The target is barrier-to-autointegration factor 1 from Pseudocrenilabrinae: SPATLQGPYSTQKHRTFVSEPMAGKPVTAVPGIGPTLGRELNREGISKASGLLGQYLVHDRNPQSFNQWVKRSSGANSHQANACTQAMKEWTDNNL

The starting design is an 87-residue minibinder: DDDDELDELVEELERYLDYLERKFPGVDKDDIRRLKRHIREAAKRGKRALLEIFVDALLDFLDHQKENKDAIKYLKKMGKKILKRLQ

The predicted pose of the binder on its target:
Amino acid sequence: SPATLQGPYSTQKHRTFVSEPMAGKPVTAVPGIGPTLGRELNREGISKASGLLGQYLVHDRNPQSFNQWVKRSSGANSHQANACTQAMKEWTDNNL
Amino acid sequence: DDDDELDELVEELERYLDYLERKFPGVDKDDIRRLKRHIREAAKRGKRALLEIFVDALLDFLDHQKENKDAIKYLKKMGKKILKRLQ
Repeated sequence: SPATLQGPYSTQKHRTFVSEPMAGKPVTAVPGIGPTLGRELNREGISKASGLLGQYLVHDRNPQSFNQWVKRSSGANSHQANACTQAMKEWTDNNL
Repeated sequence: DDDDELDELVEELERYLDYLERKFPGVDKDDIRRLKRHIREAAKRGKRALLEIFVDALLDFLDHQKENKDAIKYLKKMGKKILKRLQ
């Protein structure tokens, strides 16, 4: 039977993000990415959610590799990196 | 005809990436190769939403470039046309 999403990845932000088209959304729409991390990602050349997905794809959809990249590039803590990594994984699982 | 349209879009996206790579030497060539592979895979499976995201990500990249303004203008115009055809 399908398991319900019940951990920290079941926030309204997460449910909204994985259930909607991604194109055009700001990077701060991604779970785990607030204004501070959004500014850091903008410095890295990422201002849209799709830009962050592009990175997930250049990491060949490897969650561990992408997670480490997010921490290094934005200064995200583990909770923030896990949230955005899970969002990318679930969005791609639903749409690919 | 759907196969023909998607084949044309893939060819356009591959030329887009070739031009982008040439005009922006800081871009990792391995990243371009991986993106081309993902584009071909998405097109083979009819995943237009993923192709849409690729183009949107490329437009995001261009929004952060400060050199080669003519190339940026051209690539933004072409990217927006491709995006609209995907939607």

The site has a hydrophobic centre formed by target Met22, Leu53, Leu57 and Trp91. Binder helix 3 lies across it and continues along the target loop from Gly45 to Lys48, while helix 2 meets target Leu57, Val58 and Asp60. All structures and binding effects here are computed, not measured.

## Candidate 1

D31I, F54A and D56Y come together. Binder Asp31 touches target Val58, and Phe54 touches target Leu57. Binder Asp56 forms a salt bridge with target Lys48 and hydrogen bonds with target Ser50 and the Gly24 backbone.

Predicted affinity is about the same, so the start remains the working design. Ile31 keeps its contact, Ala54 loses its own, and Tyr56 rests against target Ala23. Added hydrophobic surface may offset the lost polar bonds.

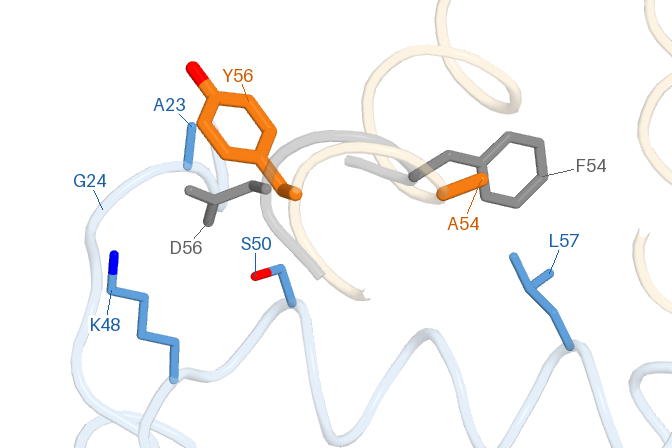
D56Y and F54A (old side chains gray, new orange) with target Ala23, Gly24, Lys48, Ser50 and Leu57 (blue). Throughout, dashed lines are the polar contacts of just the one model drawn; the discussion ignores those that don't recur across predictions.

## Candidate 2

D31L, R34E and H64E replace Asp31, the Arg34 that pairs with target Asp60, and the His64 that lies along target Gly45 to Ser47.

The candidate is expected to be a far weaker binder and has no reliable pose. Repulsion between Glu34 and target Asp60 is one possible cause.

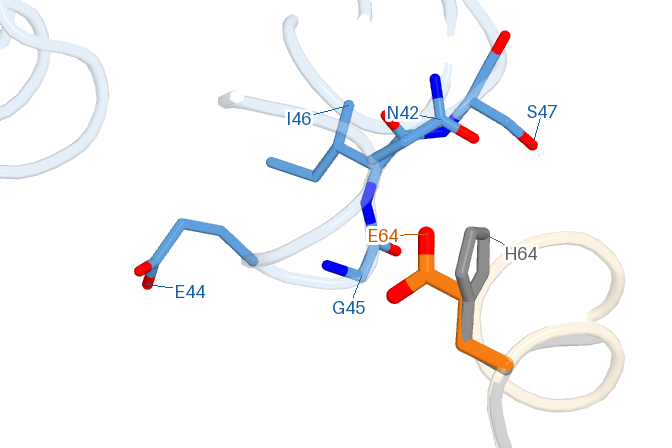
H64E, overlaid on the earlier pose, with target Gly45, Ile46 and Ser47.

## Candidate 3

D60E lengthens binder Asp60, which hydrogen-bonds to the backbone of target Ser47 and Lys48.

Predicted affinity is lower, and the placement becomes uncertain. Backbone hydrogen bonds demand precise geometry, so the extra methylene may carry the carboxylate too far.

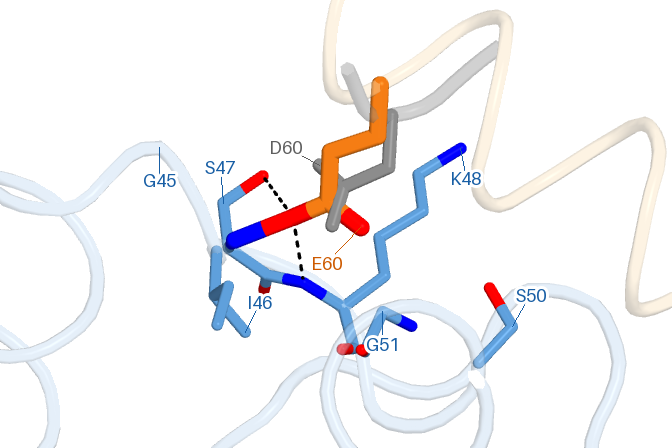
D60E beside target Ser47 and Lys48.

## Candidate 4

R34K changes the salt-bridge partner of target Asp60, and A49I enlarges a helix 3 alanine with no lasting target contact.

Predicted affinity is much higher, and this becomes the working design. Lys34 hydrogen-bonds to the target Val58 backbone and still touches target Asp60, while Ile49 reaches target Trp91. Either the new bond or the covering of that aromatic ring could help, apparently outweighing binder Arg45's approach to the like-charged target Arg61.

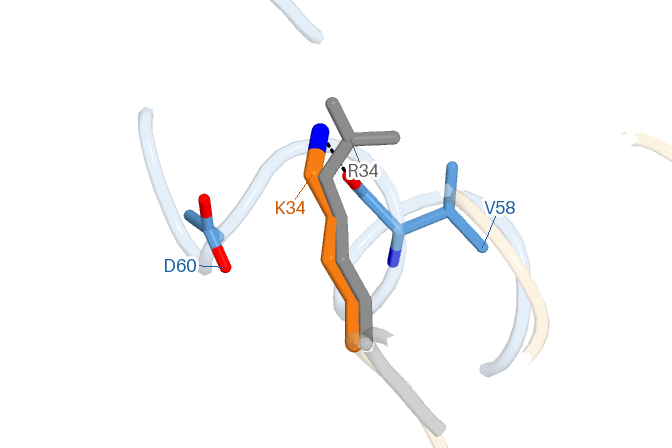
R34K with target Val58 and Asp60.

## Candidate 5

K34N shortens the lysine bonded to target Val58, and E52I replaces a glutamate resting on target Ala23.

A much weaker binder is expected. Asn34 keeps the hydrogen bond but not the packing, and Ile52 loses contact. Binder Asp56 and Ala57 also lose their bonds to target Gly24 and Ser50, suggesting that helix 3 sits less well.

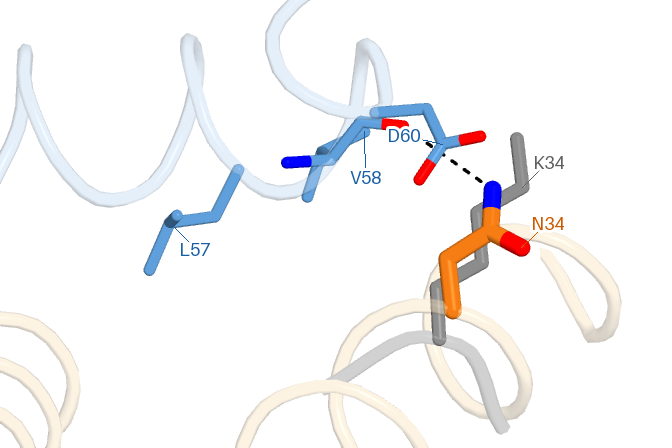
K34N with target Leu57, Val58 and Asp60.

## Candidate 6

I53V trims the helix 3 residue nestled among target Met22, Ala23, Ser50, Leu53 and Trp91.

Predicted affinity is higher, and the mutation is carried forward. Val53 keeps all those neighbours except Ala23. The smaller branched side chain probably fits this hydrophobic patch with less crowding.

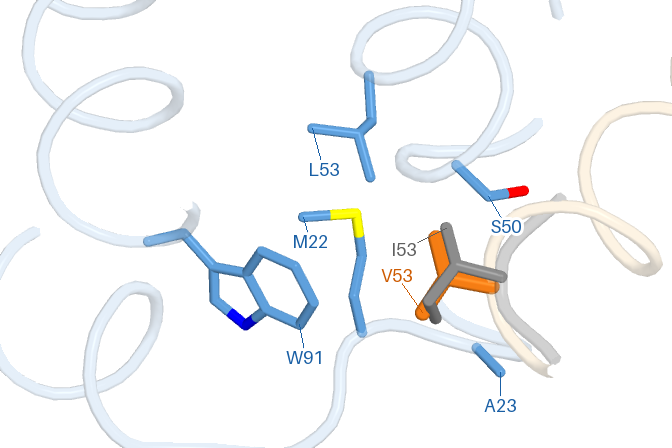
I53V among target Met22, Ala23, Ser50, Leu53 and Trp91.

## Candidate 7

D60E now enters the updated working design, where binder Asp60 still bonds to the backbone of target Ser47 and Lys48.

Predicted affinity is far lower. Glu60 bonds to Ser47 but loses the Lys48 backbone bond, and binder His64 loses its hold on target Ile46 and Ser47. The longer acid again seems to fit this loop poorly.

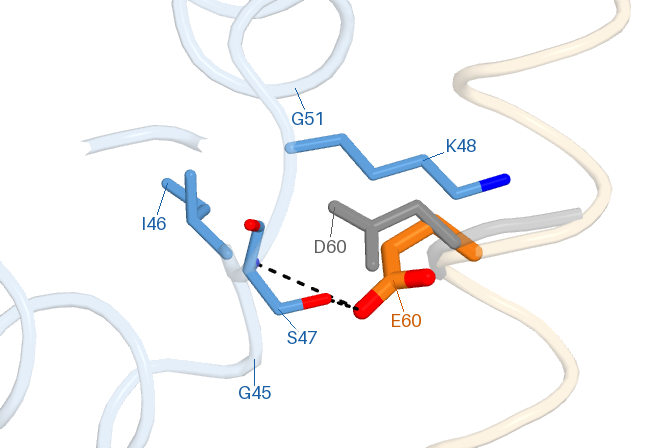
D60E with target Ile46, Ser47 and Lys48.

## Candidate 8

L35F enlarges a helix 2 leucine lying against target Leu57 and Val58.

Expected binding hardly changes, and Leu35 stays. Phe35 touches target Gly54 and Val58, and binder Lys34 gains a salt bridge to target Asp60. The ring seems to trade one contact for another.

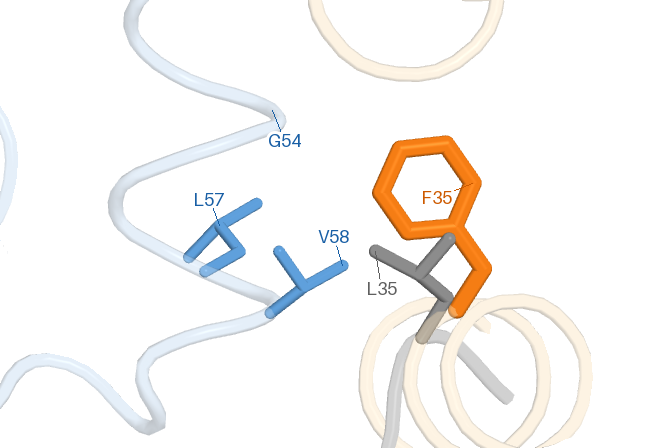
L35F with target Gly54, Leu57 and Val58.

## Candidate 9

L6A, Y16I and E21V alter helix 1 residues that make no consistent contact with the target.

This is expected to be a stronger binder, and all three join the working design. The new residues also stay off the interface, but binder Lys47 and Phe54 gain contacts with target Asn95 and Leu57, respectively. The helices may settle differently, though no single mutation can be credited.

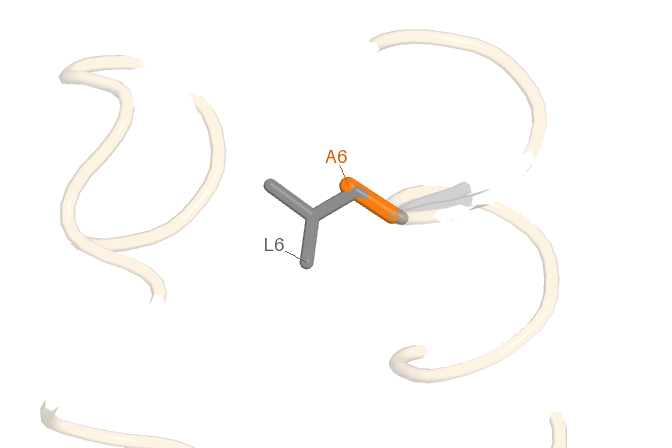
L6A, with no target residue near enough to draw.

## Candidate 10

I49V shortens a residue that grazes target Pro21, Trp91 and Asn95. H64L replaces a histidine hydrogen-bonded to target Ser47 and the Gly45 backbone.

Predicted affinity is much lower, and the binder shifts position. Val49 loses contact, and Leu64 only brushes target Ile46. Leucine's side chain cannot make histidine's hydrogen bonds, but either mutation could be responsible.

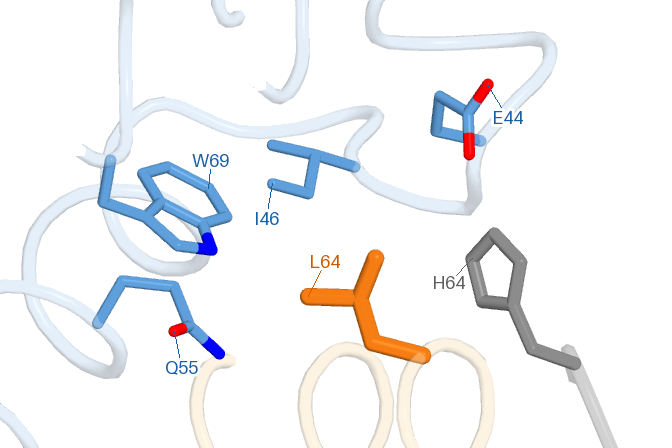
H64L, with the old binder overlaid on the new pose, near target Glu44, Ile46, Gln55 and Trp69.

## Candidate 11

D56K reverses the charge paired with target Lys48, A57G removes a methyl touching target Ser50, and R85Y changes a helix 4 residue outside the interface.

A far weaker binder is predicted, with no dependable pose. Lys56 facing target Lys48 plausibly turns attraction into repulsion.

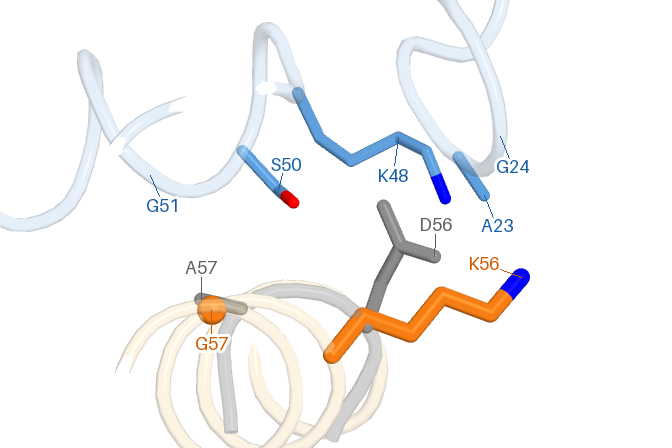
D56K and A57G with target Gly24, Lys48 and Ser50.

## Candidate 12

D31V replaces the helix 2 aspartate against target Val58.

Predicted affinity is sharply lower. Val31 still touches Val58, and binder Asp60 even gains a hydrogen bond to target Ser47, so the contacts do not explain the loss.

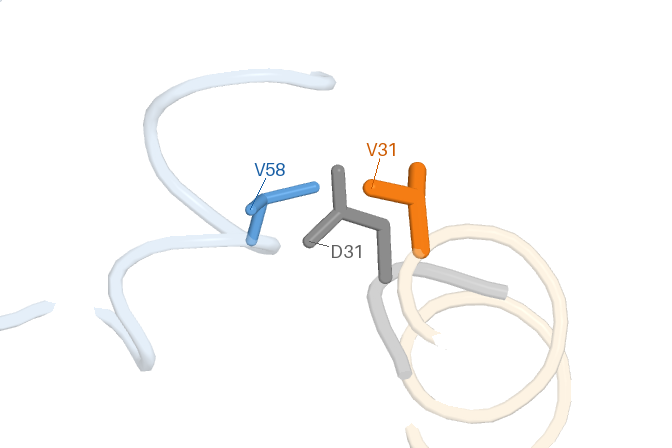
D31V beside target Val58.

## Candidate 13

D31S and L50A shrink residues touching target Val58 and Leu96. D56E lengthens the acid bonded to target Gly24, Lys48 and Ser50.

Predicted affinity holds about level, and the working design stands. Ser31 keeps its contact, while Ala50 only skims target Asn95 and Leu96. Glu56 loses the salt bridge, and binder Ala57 leaves target Ser50. Glu56 does retain the hydrogen bonds, which may be enough.

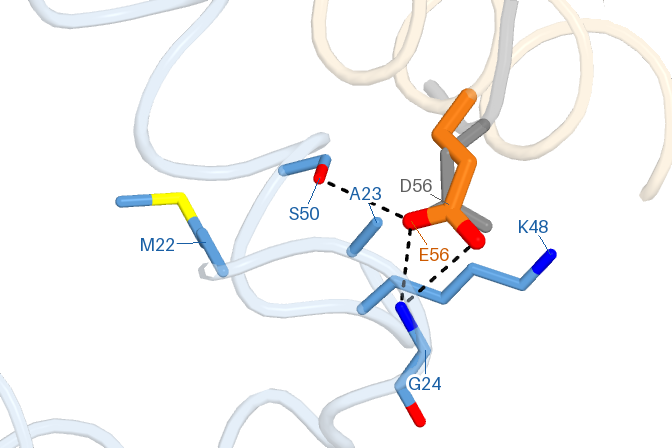
D56E with target Ala23, Gly24, Lys48 and Ser50.

## Candidate 14

K34R restores arginine where lysine bonds to the target Val58 backbone.

The candidate is expected to bind about equally well, so Lys34 stays. Arg34 makes only glancing contact with target Leu57, Val58 and Asp60. Either positive residue seems acceptable, hinting that A49I mattered more in candidate 4, although the background has since changed.

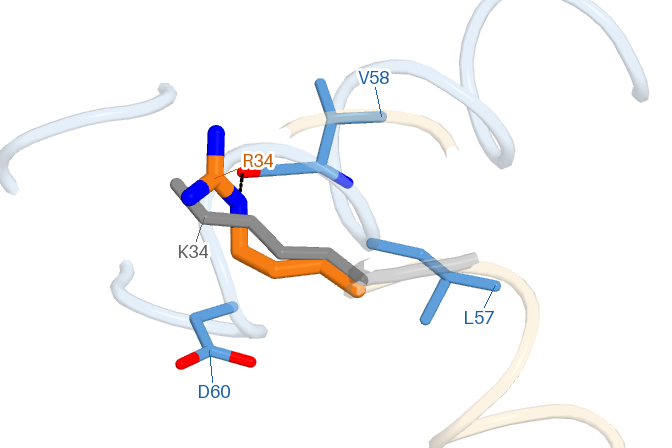
K34R with target Leu57, Val58 and Asp60.

## Candidate 15

K34E, E52K and D60K reverse the charges of residues contacting target Val58, Ala23 and the Ser47–Lys48 backbone, respectively.

Predicted affinity is far lower, and no clear pose emerges. Glu34 would sit near target Asp60, and Lys60 near target Lys48, so repulsion at either place is plausible.

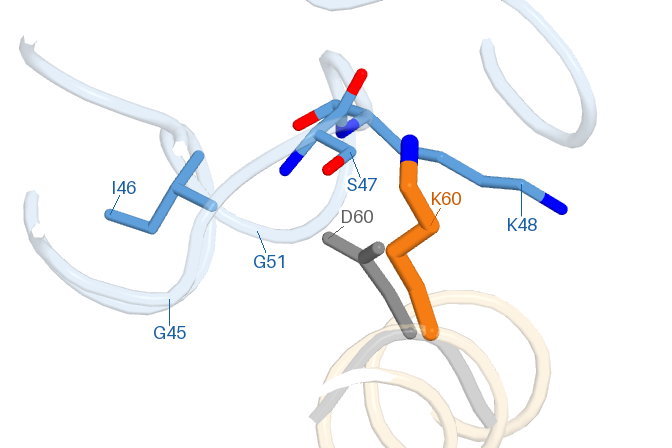
D60K, overlaid on the earlier pose, with target Ser47 and Lys48.

## Candidate 16

A57G alone removes the methyl lying against target Ser50.

Modelled affinity is essentially unchanged, and Ala57 is retained. Gly57 keeps the backbone hydrogen bond to Ser50, which needs no side chain. This points toward the other mutations in candidate 11, most plausibly D56K.

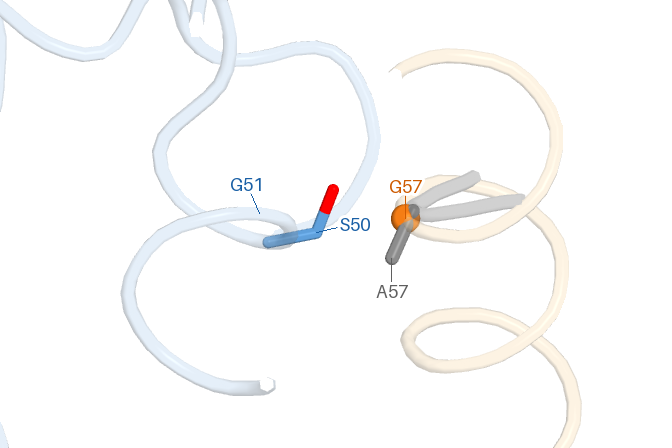
A57G with target Ser50 and Gly51.

## Candidate 17

K47T shortens a loop lysine resting on target Asn95 and Leu96. D56I replaces the acid bonded to target Gly24, Lys48 and Ser50.

The result is expected to be a weaker binder. Thr47 scarcely reaches Asn95, and Ile56 touches target Ala23 and Gly24 without polar bonds. Binder Val53 also leaves target Met22 and Trp91. Since candidate 1 tolerates losing the Asp56 bonds, the disturbed packing may matter more.

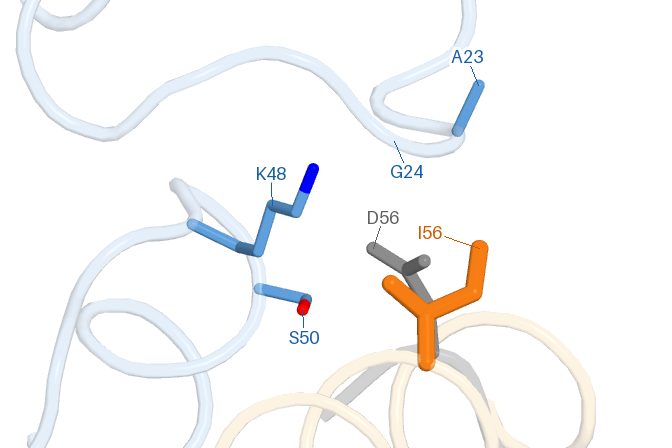
D56I with target Ala23, Gly24, Lys48 and Ser50.

## Candidate 18

D31V and A57K change residues touching target Val58 and Ser50. H38V replaces a histidine that touches target Arg61 and hydrogen-bonds to target Asp60 and the Leu57 backbone.

Predicted affinity is much lower, and the pose is unresolved. Losing the histidine's bonds may hurt, but D31V causes a large drop even alone.

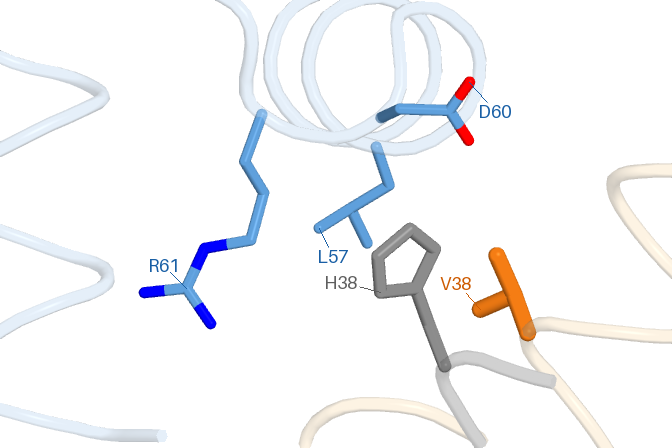
H38V with target Leu57, Asp60 and Arg61.

## Candidate 19

A57K enlarges the alanine on target Ser50, and D60S shortens the acid bonded to the target Ser47–Lys48 backbone.

Predicted affinity is similar, and neither mutation is kept. Lys57 stretches over target Ser50, Gly51 and Gly54, while Ser60 hydrogen-bonds to target Ser47. The added packing may balance lost contacts, including binder Val53's with target Trp91.

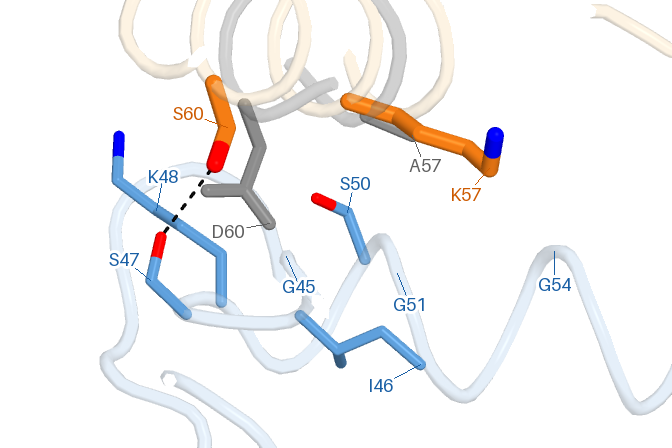
D60S and A57K with target Ser47, Lys48, Ser50, Gly51 and Gly54.

## The final design

The best design is candidate 9, which carries L6A, Y16I, E21V, R34K, A49I and I53V. Its interface is confidently modelled, and its predicted affinity is far higher than that of the start.

Final sequence: DDDDEADELVEELERILDYLVRKFPGVDKDDIRKLKRHIREAAKRGKRILLEVFVDALLDFLDHQKENKDAIKYLKKMGKKILKRLQ

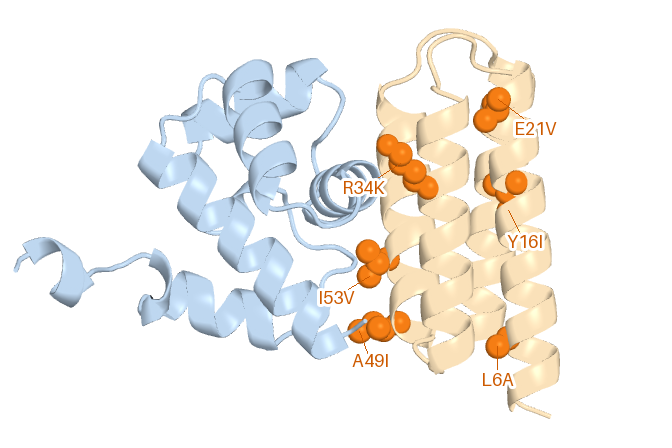
The final complex, with the target pale blue, the binder pale orange and the mutated side chains as orange spheres.

## What this target wants

The predictions favor well-fitted hydrophobic residues on binder helix 3: valine over isoleucine at 53, against target Met22, Leu53 and Trp91, and probably isoleucine at 49. Polar residues continue the interface, with binder Asp56 bonding to target Gly24, Lys48 and Ser50, and binder Asp60 and His64 holding the target's Gly45–Lys48 loop. In combination with other mutations, position 56 tolerates glutamate or tyrosine, and position 60 tolerates serine.

On helix 2, the predictions favor lysine or arginine at 34, near target Asp60, with Leu35 and His38 against target Leu57. Binder positions 35 and 57 allow some variation in size, and helix 1 can matter without touching the target.

The clearest mutations to avoid are D60E and D31V, each of which lowers predicted affinity alone. Charge reversals at binder 34, 56 or 60 and replacement of His38, Glu52 or His64 also look unfavorable, though that evidence comes only from combined mutations.